Reading a nanobody interface through single mutations

The target is Group-specific protein from the Bacillus cereus group; the sequence shown may be only one domain of it. The site combines a helix running from Glu28 to Ser37, strand residues around Glu20 and Phe43 to Val46, and the loop from Ile23 to Asn26. It offers nonpolar surface at Leu25, Leu34 and Ile44, with Cys33 beside them, and charge at Glu20, Glu28, Glu41 and Lys24.

Target sequence: MNSFKVFIALKDGKYLEVEENMIKLNREQYFSCLSNSLITESFINVGHLFICVDEIQSIQVFSTGGTVENDNL

The binder is a nanobody, a single antibody domain that reaches its target mainly through three loops, CDR1, CDR2 and CDR3. Numbering is sequential along each chain.

Starting binder sequence: QVKLQQSGGGLVQPGGSLRLSCAASESVSGLYLMGWYRQAPGNQRELVATILVTGVINYADSVKGRFTISRDNAKNTVYLQMNNLEPGDTAVYYCNLAVYRGLRITNDYWGQGTQVTVSS

This is the structural model for those sequences.
């Protein structure tokens, strides 16, 4: 199973940081699912968070199961 | 309810090739992941190869360069081309289809399994 650290910048200037664990997806698959959710859903679950999509400015996803990479979207 | 029908598999000598197929009984709307896991006796089930409906693929390190997963959307079918097979690839191969809502799995379907045996 894979683990990810997710950084969420909100439109009000706040910054959320959460870890997703035990995910069937690799980082690219996770990002694809997340990106699709931002288009199709009003709210998303990320780890323990339940966030209104309209409040999100940007999201970054990093793998934590080894070397952390600073990939741009 | 989605049913997964697997086909292919069998006995092959080391270095040989096999092709697995997995057909879903109906179209799945939305976001879903299809692919194969395998389980040898005494081992945990492990990921082999998966593909999102969007086309993004994941391979286990042990099969990279030897196995290729592909999808035929018109037939609701995924294929696993397994080349240069090794005795360590011997296992029961299970097709899986996981339906996502947001980032959570809402449905998790499994095929019946097919035996792949690589032996001299």

In the starting model, binder Leu31 and Leu33 (CDR1) and Leu52 (CDR2) supply nonpolar contacts, and Leu103 (CDR3) reaches target Tyr30, Cys33 and Leu34. Around them, binder Arg104 pairs with target Glu20, and binder Asp108 with target Lys24. Structures and outcomes alike are computed, not measured: each effect described here comes from a prediction model's own rating of the interface. Each variant is compared with the running best, which changes only when a variant improves on it.

Q: The first variant puts lysine in place of Leu31, in CDR1. The leucine rests against target Cys33. What does a long, charged side chain do here?

A: It is a poorer predicted binder, and Leu31 stays. Lys31 still touches Cys33, adds Asn36 and hydrogen-bonds to Ser37, while the backbone bond from binder Ile57 to target Asn26 disappears. Perhaps the new bond does not repay the cost of holding a charge against a partly nonpolar patch.

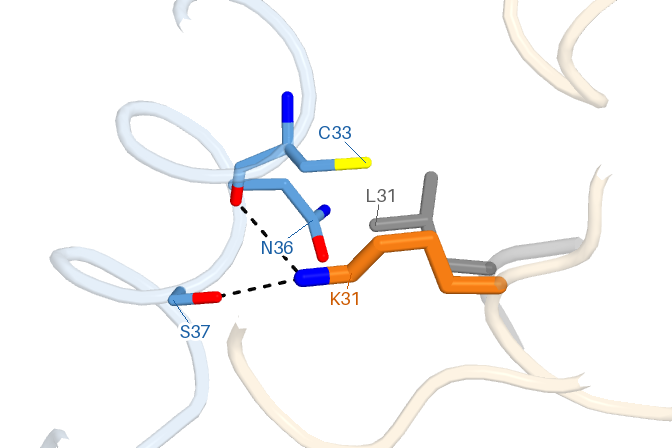
Lysine in place of Leu31, with the old side chain gray, the new one orange, and target Cys33, Asn36 and Ser37 blue. The close-ups each come from a single predicted structure, whose polar contacts are dashed; the discussion ignores those that don't recur across predictions.

Q: The next mutation is leucine in place of Asn58, in CDR2, where the asparagine lies against target Asn26. Does a greasy side chain suit this spot?

A: Computed binding goes down sharply, so Asn58 is kept. The model does not place the leucine reliably, so no new contacts can be read. A plausible reason is that a nonpolar side chain is a poor match for a polar neighbor such as Asn26.

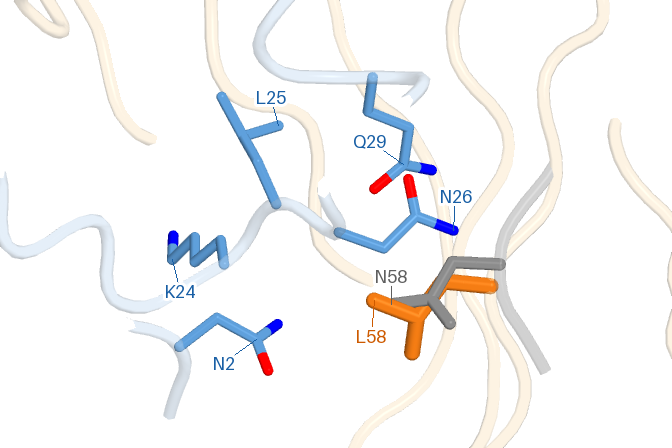
Leucine in place of Asn58, with target Asn2, Lys24, Leu25, Asn26 and Gln29.

Q: Now glutamine in place of Leu52, also in CDR2. The leucine touches target Gln29 and Cys33. Could an amide do as well between them?

A: It underperforms the running best in silico, and Leu52 remains. The glutamine's position is uncertain in the model, so its contacts cannot be described. The result would fit a preference for a nonpolar side chain here.

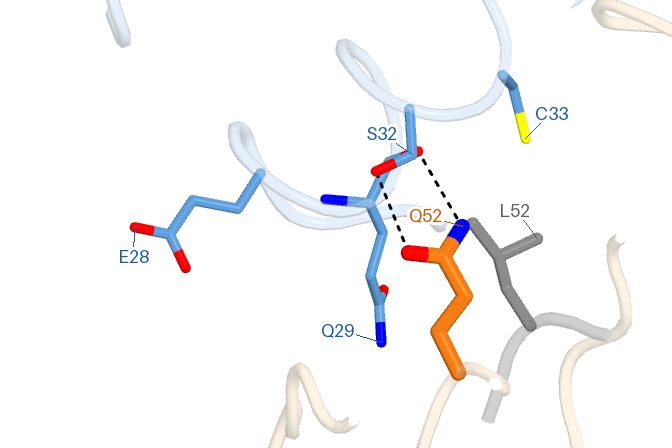
Glutamine in place of Leu52, with target Glu28, Gln29, Ser32 and Cys33.

Q: Back to CDR1, with methionine in place of Leu31. The leucine's one contact is target Cys33. What changes with a longer side chain that is still nonpolar?

A: This variant is a better predicted binder and becomes the running best, now carrying Met31. The methionine keeps Cys33 and also reaches target Asn36. Elsewhere, binder Arg101 forms a salt bridge with target Glu41. The extra reach without added charge probably helps, though the new salt bridge may contribute too.

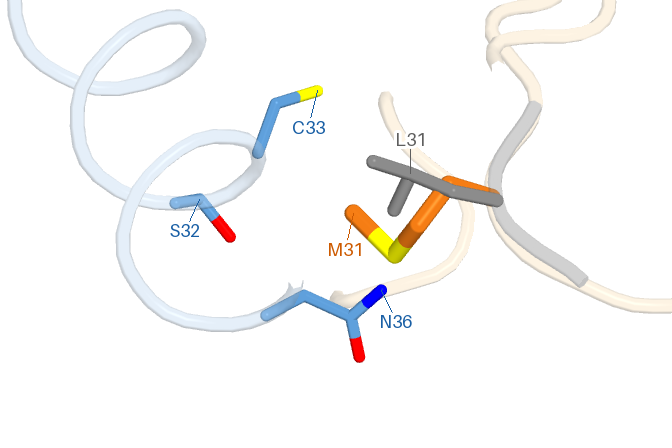
Methionine in place of Leu31, with target Ser32, Cys33 and Asn36.

Q: What if that position becomes small and polar, with serine in place of Met31? The methionine covers target Cys33 and Asn36.

A: The calculation disfavors it, and Met31 stays. Ser31 hydrogen-bonds to Asn36 and Ser37 but no longer covers Cys33. Some contacts appear elsewhere, yet the salt bridges from Arg101 to Glu41 and from Arg104 to Glu20 are lost, as is Leu103's contact with Cys33. The likely reason is that serine is too small to replace the nonpolar contact.

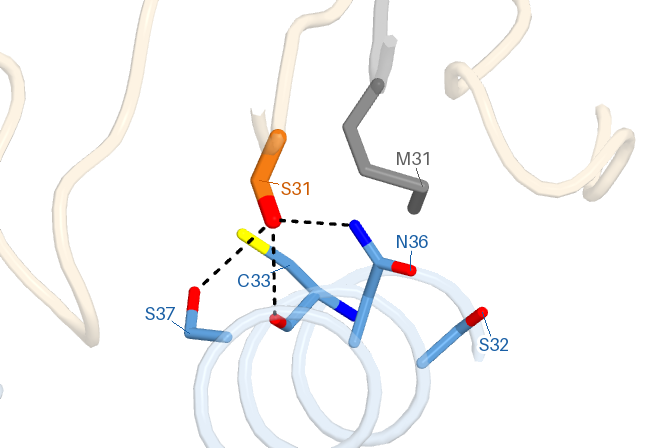
Serine in place of Met31, with target Ser32, Cys33, Asn36 and Ser37.

Q: The next variant has proline in place of Arg104, in CDR3. The arginine makes a salt bridge with target Glu20, lies against Asn45 and hydrogen-bonds to the backbone of Gly47. Can the interface do without it?

A: Computed binding falls a long way, and Arg104 is retained. Pro104 makes only slight contact with Glu20 and Ile23, and the Arg101 to Glu41 salt bridge also goes. Proline has no charge to offer Glu20, which probably accounts for part of the loss.

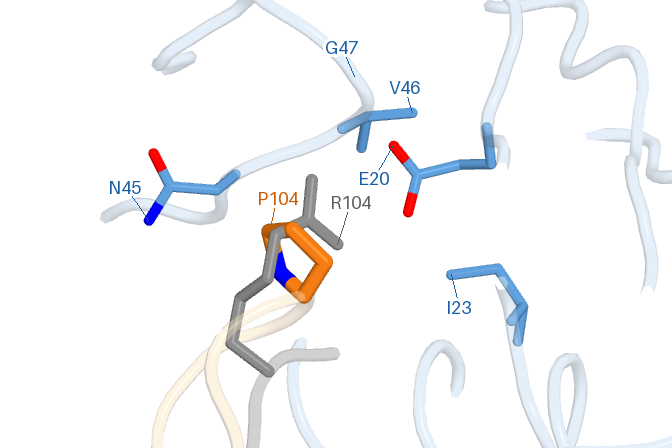
Proline in place of Arg104, with target Glu20, Ile23, Asn45, Val46 and Gly47.

Q: Next door, tyrosine in place of Leu103. The leucine sits among target Tyr30, Cys33 and Leu34. Would a larger aromatic ring fill the site better?

A: It is a far poorer predicted binder, so Leu103 stays. On paper Tyr103 gains: it touches Glu20, Tyr30, Leu34, Asn45 and Val46 and hydrogen-bonds to the backbone of Asn45 and Val46. It loses Cys33, however, and binder Asn96 loses its hydrogen bond to Lys24. Tyrosine may simply be too bulky here; a longer contact list does not guarantee a better prediction.

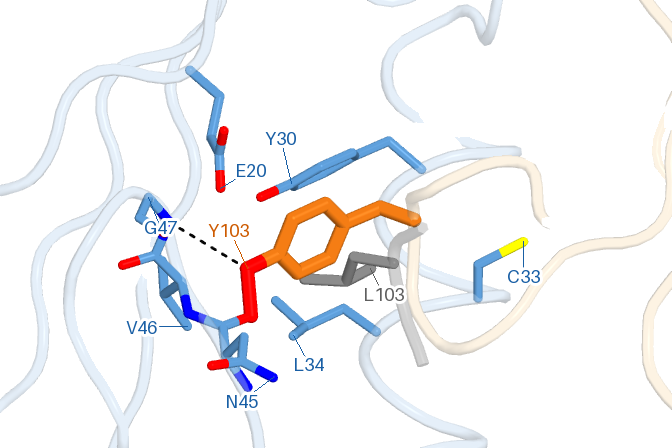
Tyrosine in place of Leu103, with target Glu20, Tyr30, Cys33, Leu34, Asn45, Val46 and Gly47.

Q: In CDR2, consider leucine in place of Val56. The valine touches target Glu28 and Gln29, and its backbone hydrogen-bonds to Gln29. Does a slightly larger nonpolar side chain matter?

A: The prediction is essentially unchanged, and Val56 is kept. Leu56 makes the same contacts, as might be expected from two similar side chains. The Arg104 to Glu20 salt bridge is absent from this model, yet the outcome does not register its loss.

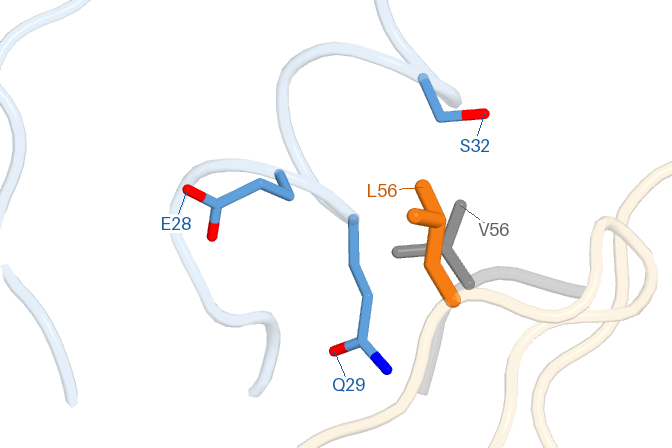
Leucine in place of Val56, with target Glu28, Gln29 and Ser32.

Q: Then alanine in place of Gly102, in CDR3. The glycine comes only lightly near target Cys33, Ser37 and Glu41. Can one added methyl group make a difference?

A: It outperforms the running best in silico and replaces it, so Ala102 now joins Met31. The backbone of Ala102 hydrogen-bonds to Glu41 and Asn45, including a backbone-to-backbone bond with Asn45. Leu33 now touches Lys24, Asn58 hydrogen-bonds to Asn26, and Leu103 reaches Ile44. Alanine is less flexible than glycine, which may help the loop hold this arrangement.

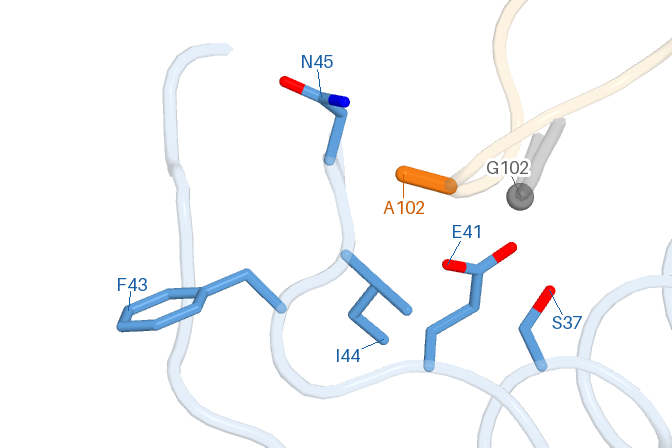
Alanine in place of Gly102, with target Ser37, Glu41, Phe43, Ile44 and Asn45.

Q: Position 52 returns with histidine in place of Leu52. In the running best, the leucine touches target Gln29, Ser32 and Cys33. Is a polar ring acceptable?

A: It is a poorer predicted binder, and Leu52 stays. His52 keeps only Cys33, and binder Thr54 exchanges its hydrogen bond to Ser32 for simple contact. As with glutamine, added polarity seems a poor fit here.

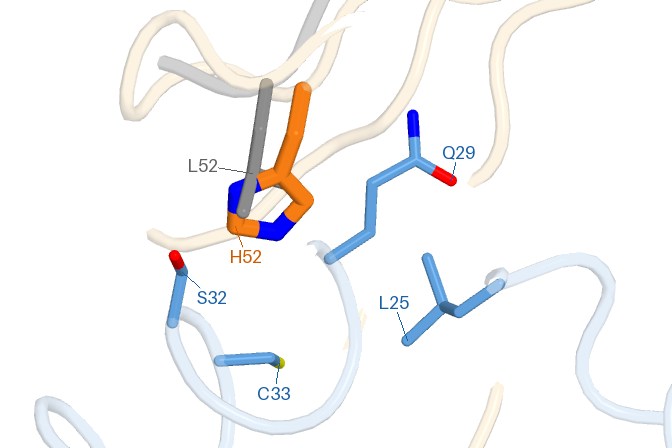
Histidine in place of Leu52, with target Leu25, Gln29, Ser32 and Cys33.

Q: What of glycine in place of Asn107, late in CDR3, where the asparagine has no lasting contact with the target?

A: The calculation sees no real difference, and Asn107 is kept. Gly107 has no lasting contact either, so there is little at the interface to alter.

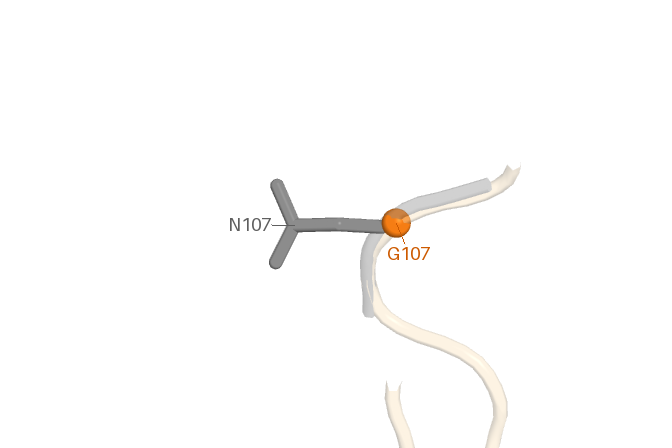
Glycine in place of Asn107, with no target residue close enough to be drawn.

Q: Its neighbor is tested with valine in place of Thr106. The threonine also lacks a steady target contact. Does making it nonpolar matter?

A: Computed binding stays about level, and Thr106 remains. Val106 is similar in size and likewise makes no steady contact, which fits the flat result.

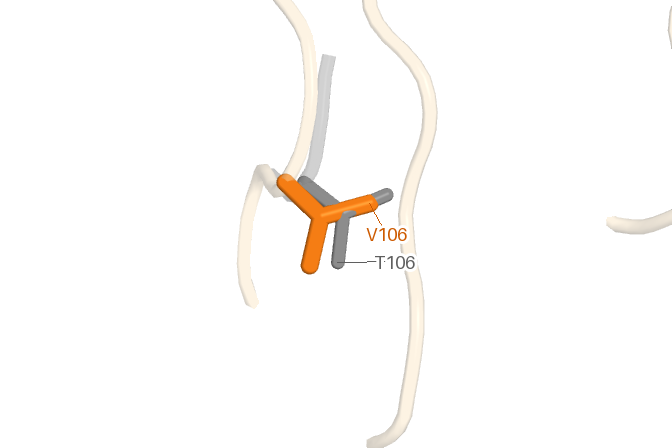
Valine in place of Thr106, with no target residue close enough to be drawn.

Q: Now isoleucine in place of Leu52, whose contacts are target Gln29, Ser32 and Cys33. Does the exact shape of the nonpolar side chain count?

A: The two are about equal in the prediction, so Leu52 is retained. Ile52 touches Leu25, Gln29, Ser32 and Cys33, though only lightly. Keeping the side chain nonpolar and of similar size is probably what preserves the result.

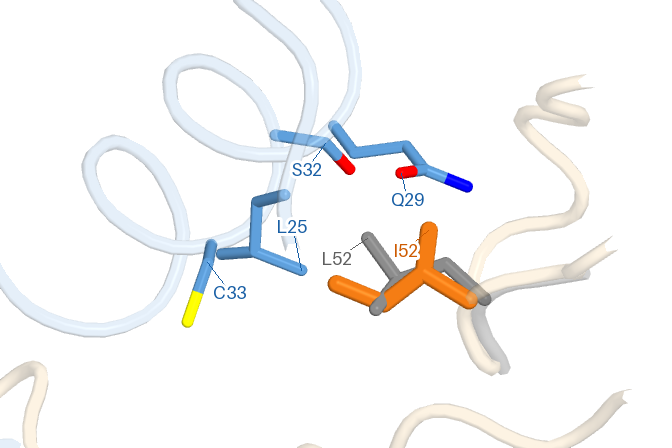
Isoleucine in place of Leu52, with target Leu25, Gln29, Ser32 and Cys33.

Q: Next comes alanine in place of Ile57, in CDR2. The isoleucine grazes target Asn26 and Gln29. How much is lost by trimming it?

A: Nothing noticeable: the variant is predicted to bind about as well, and Ile57 stays. Ala57 grazes the same two residues, suggesting that the larger side chain adds little here.

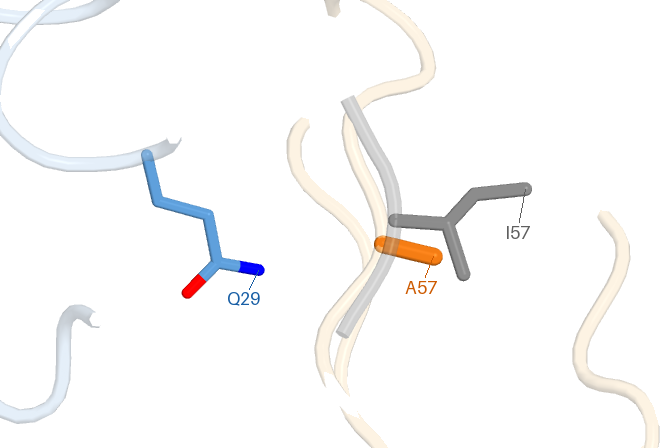
Alanine in place of Ile57, with target Gln29.

Q: In CDR3, asparagine in place of Ala98 puts a polar side chain where alanine rests against target Lys24. Is that an improvement?

A: The outcome is about the same, and Ala98 is kept. Asn98 touches Lys24 more lightly than alanine did. The contacts give no clear reason for the balance.

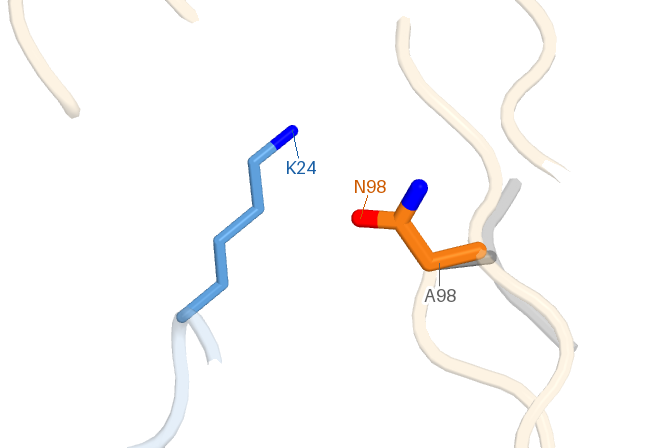
Asparagine in place of Ala98, with target Lys24.

Q: Valine in place of Leu103 tests a smaller side chain. The leucine touches target Tyr30, Cys33, Leu34 and Ile44. Is its full size needed?

A: Apparently not, since the calculation rates the two about equally; Leu103 stays. Val103 keeps Tyr30, Cys33 and Leu34 but gives up Ile44, which Ala102 now touches. Several contacts elsewhere are lost, including the hydrogen bond from Asn58 to Asn26. A compact nonpolar side chain seems sufficient.

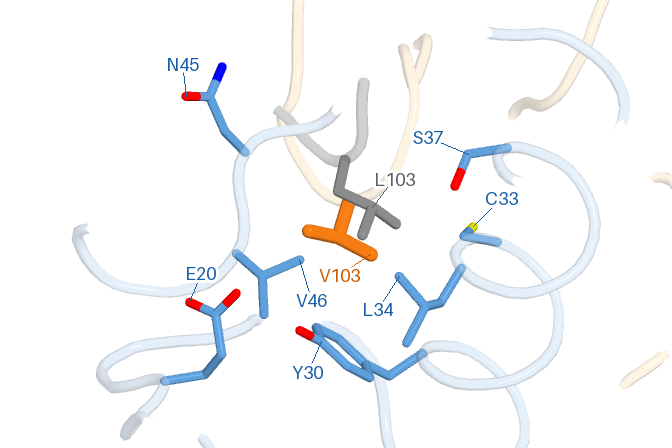
Valine in place of Leu103, with target Glu20, Tyr30, Cys33, Leu34, Ser37, Asn45 and Val46.

Q: Glutamine in place of Asp108 removes a negative charge from CDR3. The aspartate forms a salt bridge with target Lys24. Is the charge essential?

A: The variant neither gains nor loses clearly in predicted binding, and Asp108 remains. Gln108 hydrogen-bonds to Lys24 instead, which may compensate for the lost charge. Other hydrogen bonds shift as well, with Asn96 losing its own to Lys24.

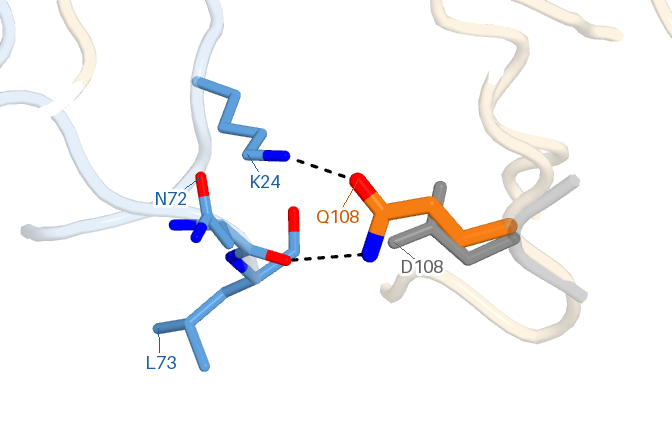
Glutamine in place of Asp108, with target Lys24, Asn72 and Leu73.

Q: Isoleucine in place of Met31 asks whether CDR1 needs methionine in particular. The methionine covers target Cys33 and Asn36.

A: The prediction is about level, so Met31 is kept. Ile31 touches the same two residues, and Leu103 also meets Ser37. Both side chains are nonpolar and cover the same surface, a likely reason for the tie.

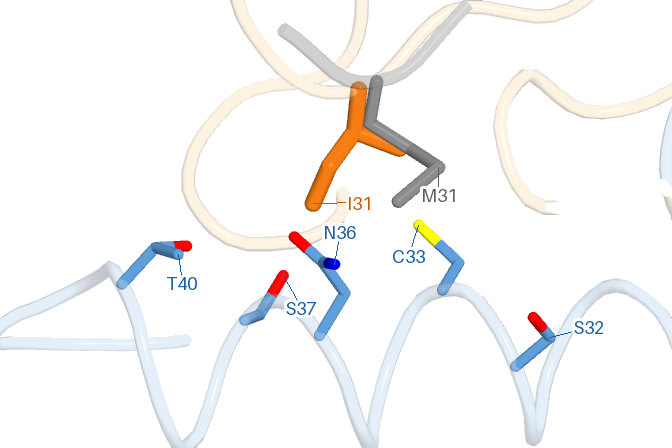
Isoleucine in place of Met31, with target Ser32, Cys33, Asn36, Ser37 and Thr40.

Q: Finally, serine in place of Leu52. The leucine touches target Gln29, Ser32 and Cys33. Can a small polar residue stand in?

A: Computed binding goes down, and Leu52 stays. Ser52 has only light contact with Gln29. It is probably too small and too polar to restore the nonpolar contact.

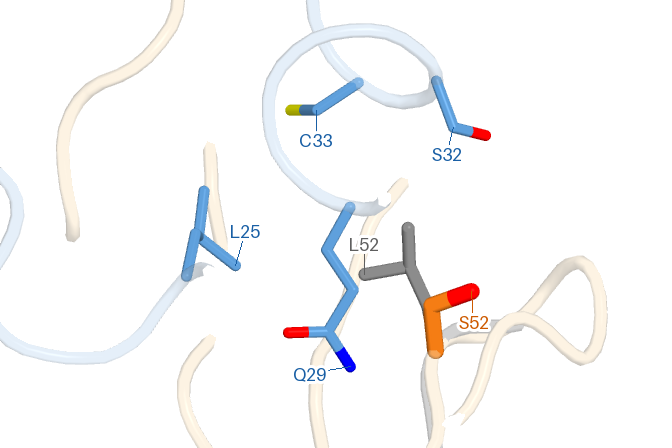
Serine in place of Leu52, with target Leu25, Gln29, Ser32 and Cys33.

The overall best is therefore the running best with Met31 and Ala102. It is a far better predicted binder than the starting design, although the model is only moderately confident in its interface.

Final binder sequence: QVKLQQSGGGLVQPGGSLRLSCAASESVSGMYLMGWYRQAPGNQRELVATILVTGVINYADSVKGRFTISRDNAKNTVYLQMNNLEPGDTAVYYCNLAVYRALRITNDYWGQGTQVTVSS

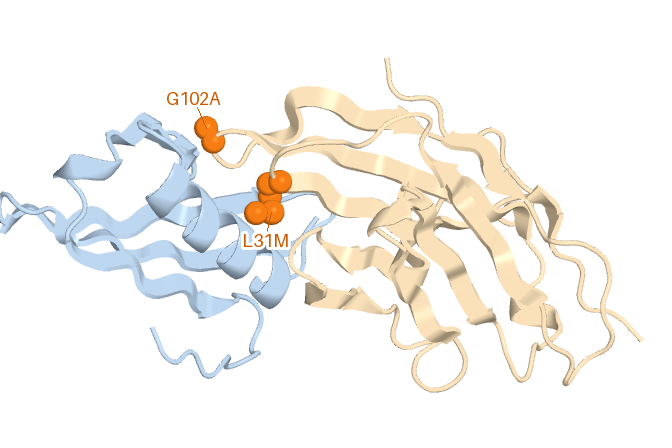
The whole final complex, with the target pale blue, the binder pale orange, and the side chains that differ from the start as orange spheres.

What does this target want from a binder? The predictions favor a nonpolar center facing the helix. At position 31 they favor methionine, with isoleucine about equal, over lysine or serine. At position 52 they favor leucine or isoleucine over glutamine, histidine or serine. At position 103, leucine or valine suits the site, while tyrosine is strongly disfavored despite its many contacts.

Around that center, the predictions favor polar or charged partners. Arg104 faces Glu20 and the strand near Asn45, and proline there is costly, though one variant cannot separate losing arginine from introducing proline. Asn58 suits Asn26 better than leucine does. At position 108, aspartate and glutamine both serve opposite Lys24. At position 102, alanine is favored over glycine, perhaps by steadying the loop.

Positions 56, 57, 98, 106 and 107 tolerate the single mutation tried at each, so they look like places to adjust other properties with little predicted cost. The main things to avoid are polar replacements at positions 31 and 52, a bulky aromatic at 103, and judging a design by its number of contacts alone.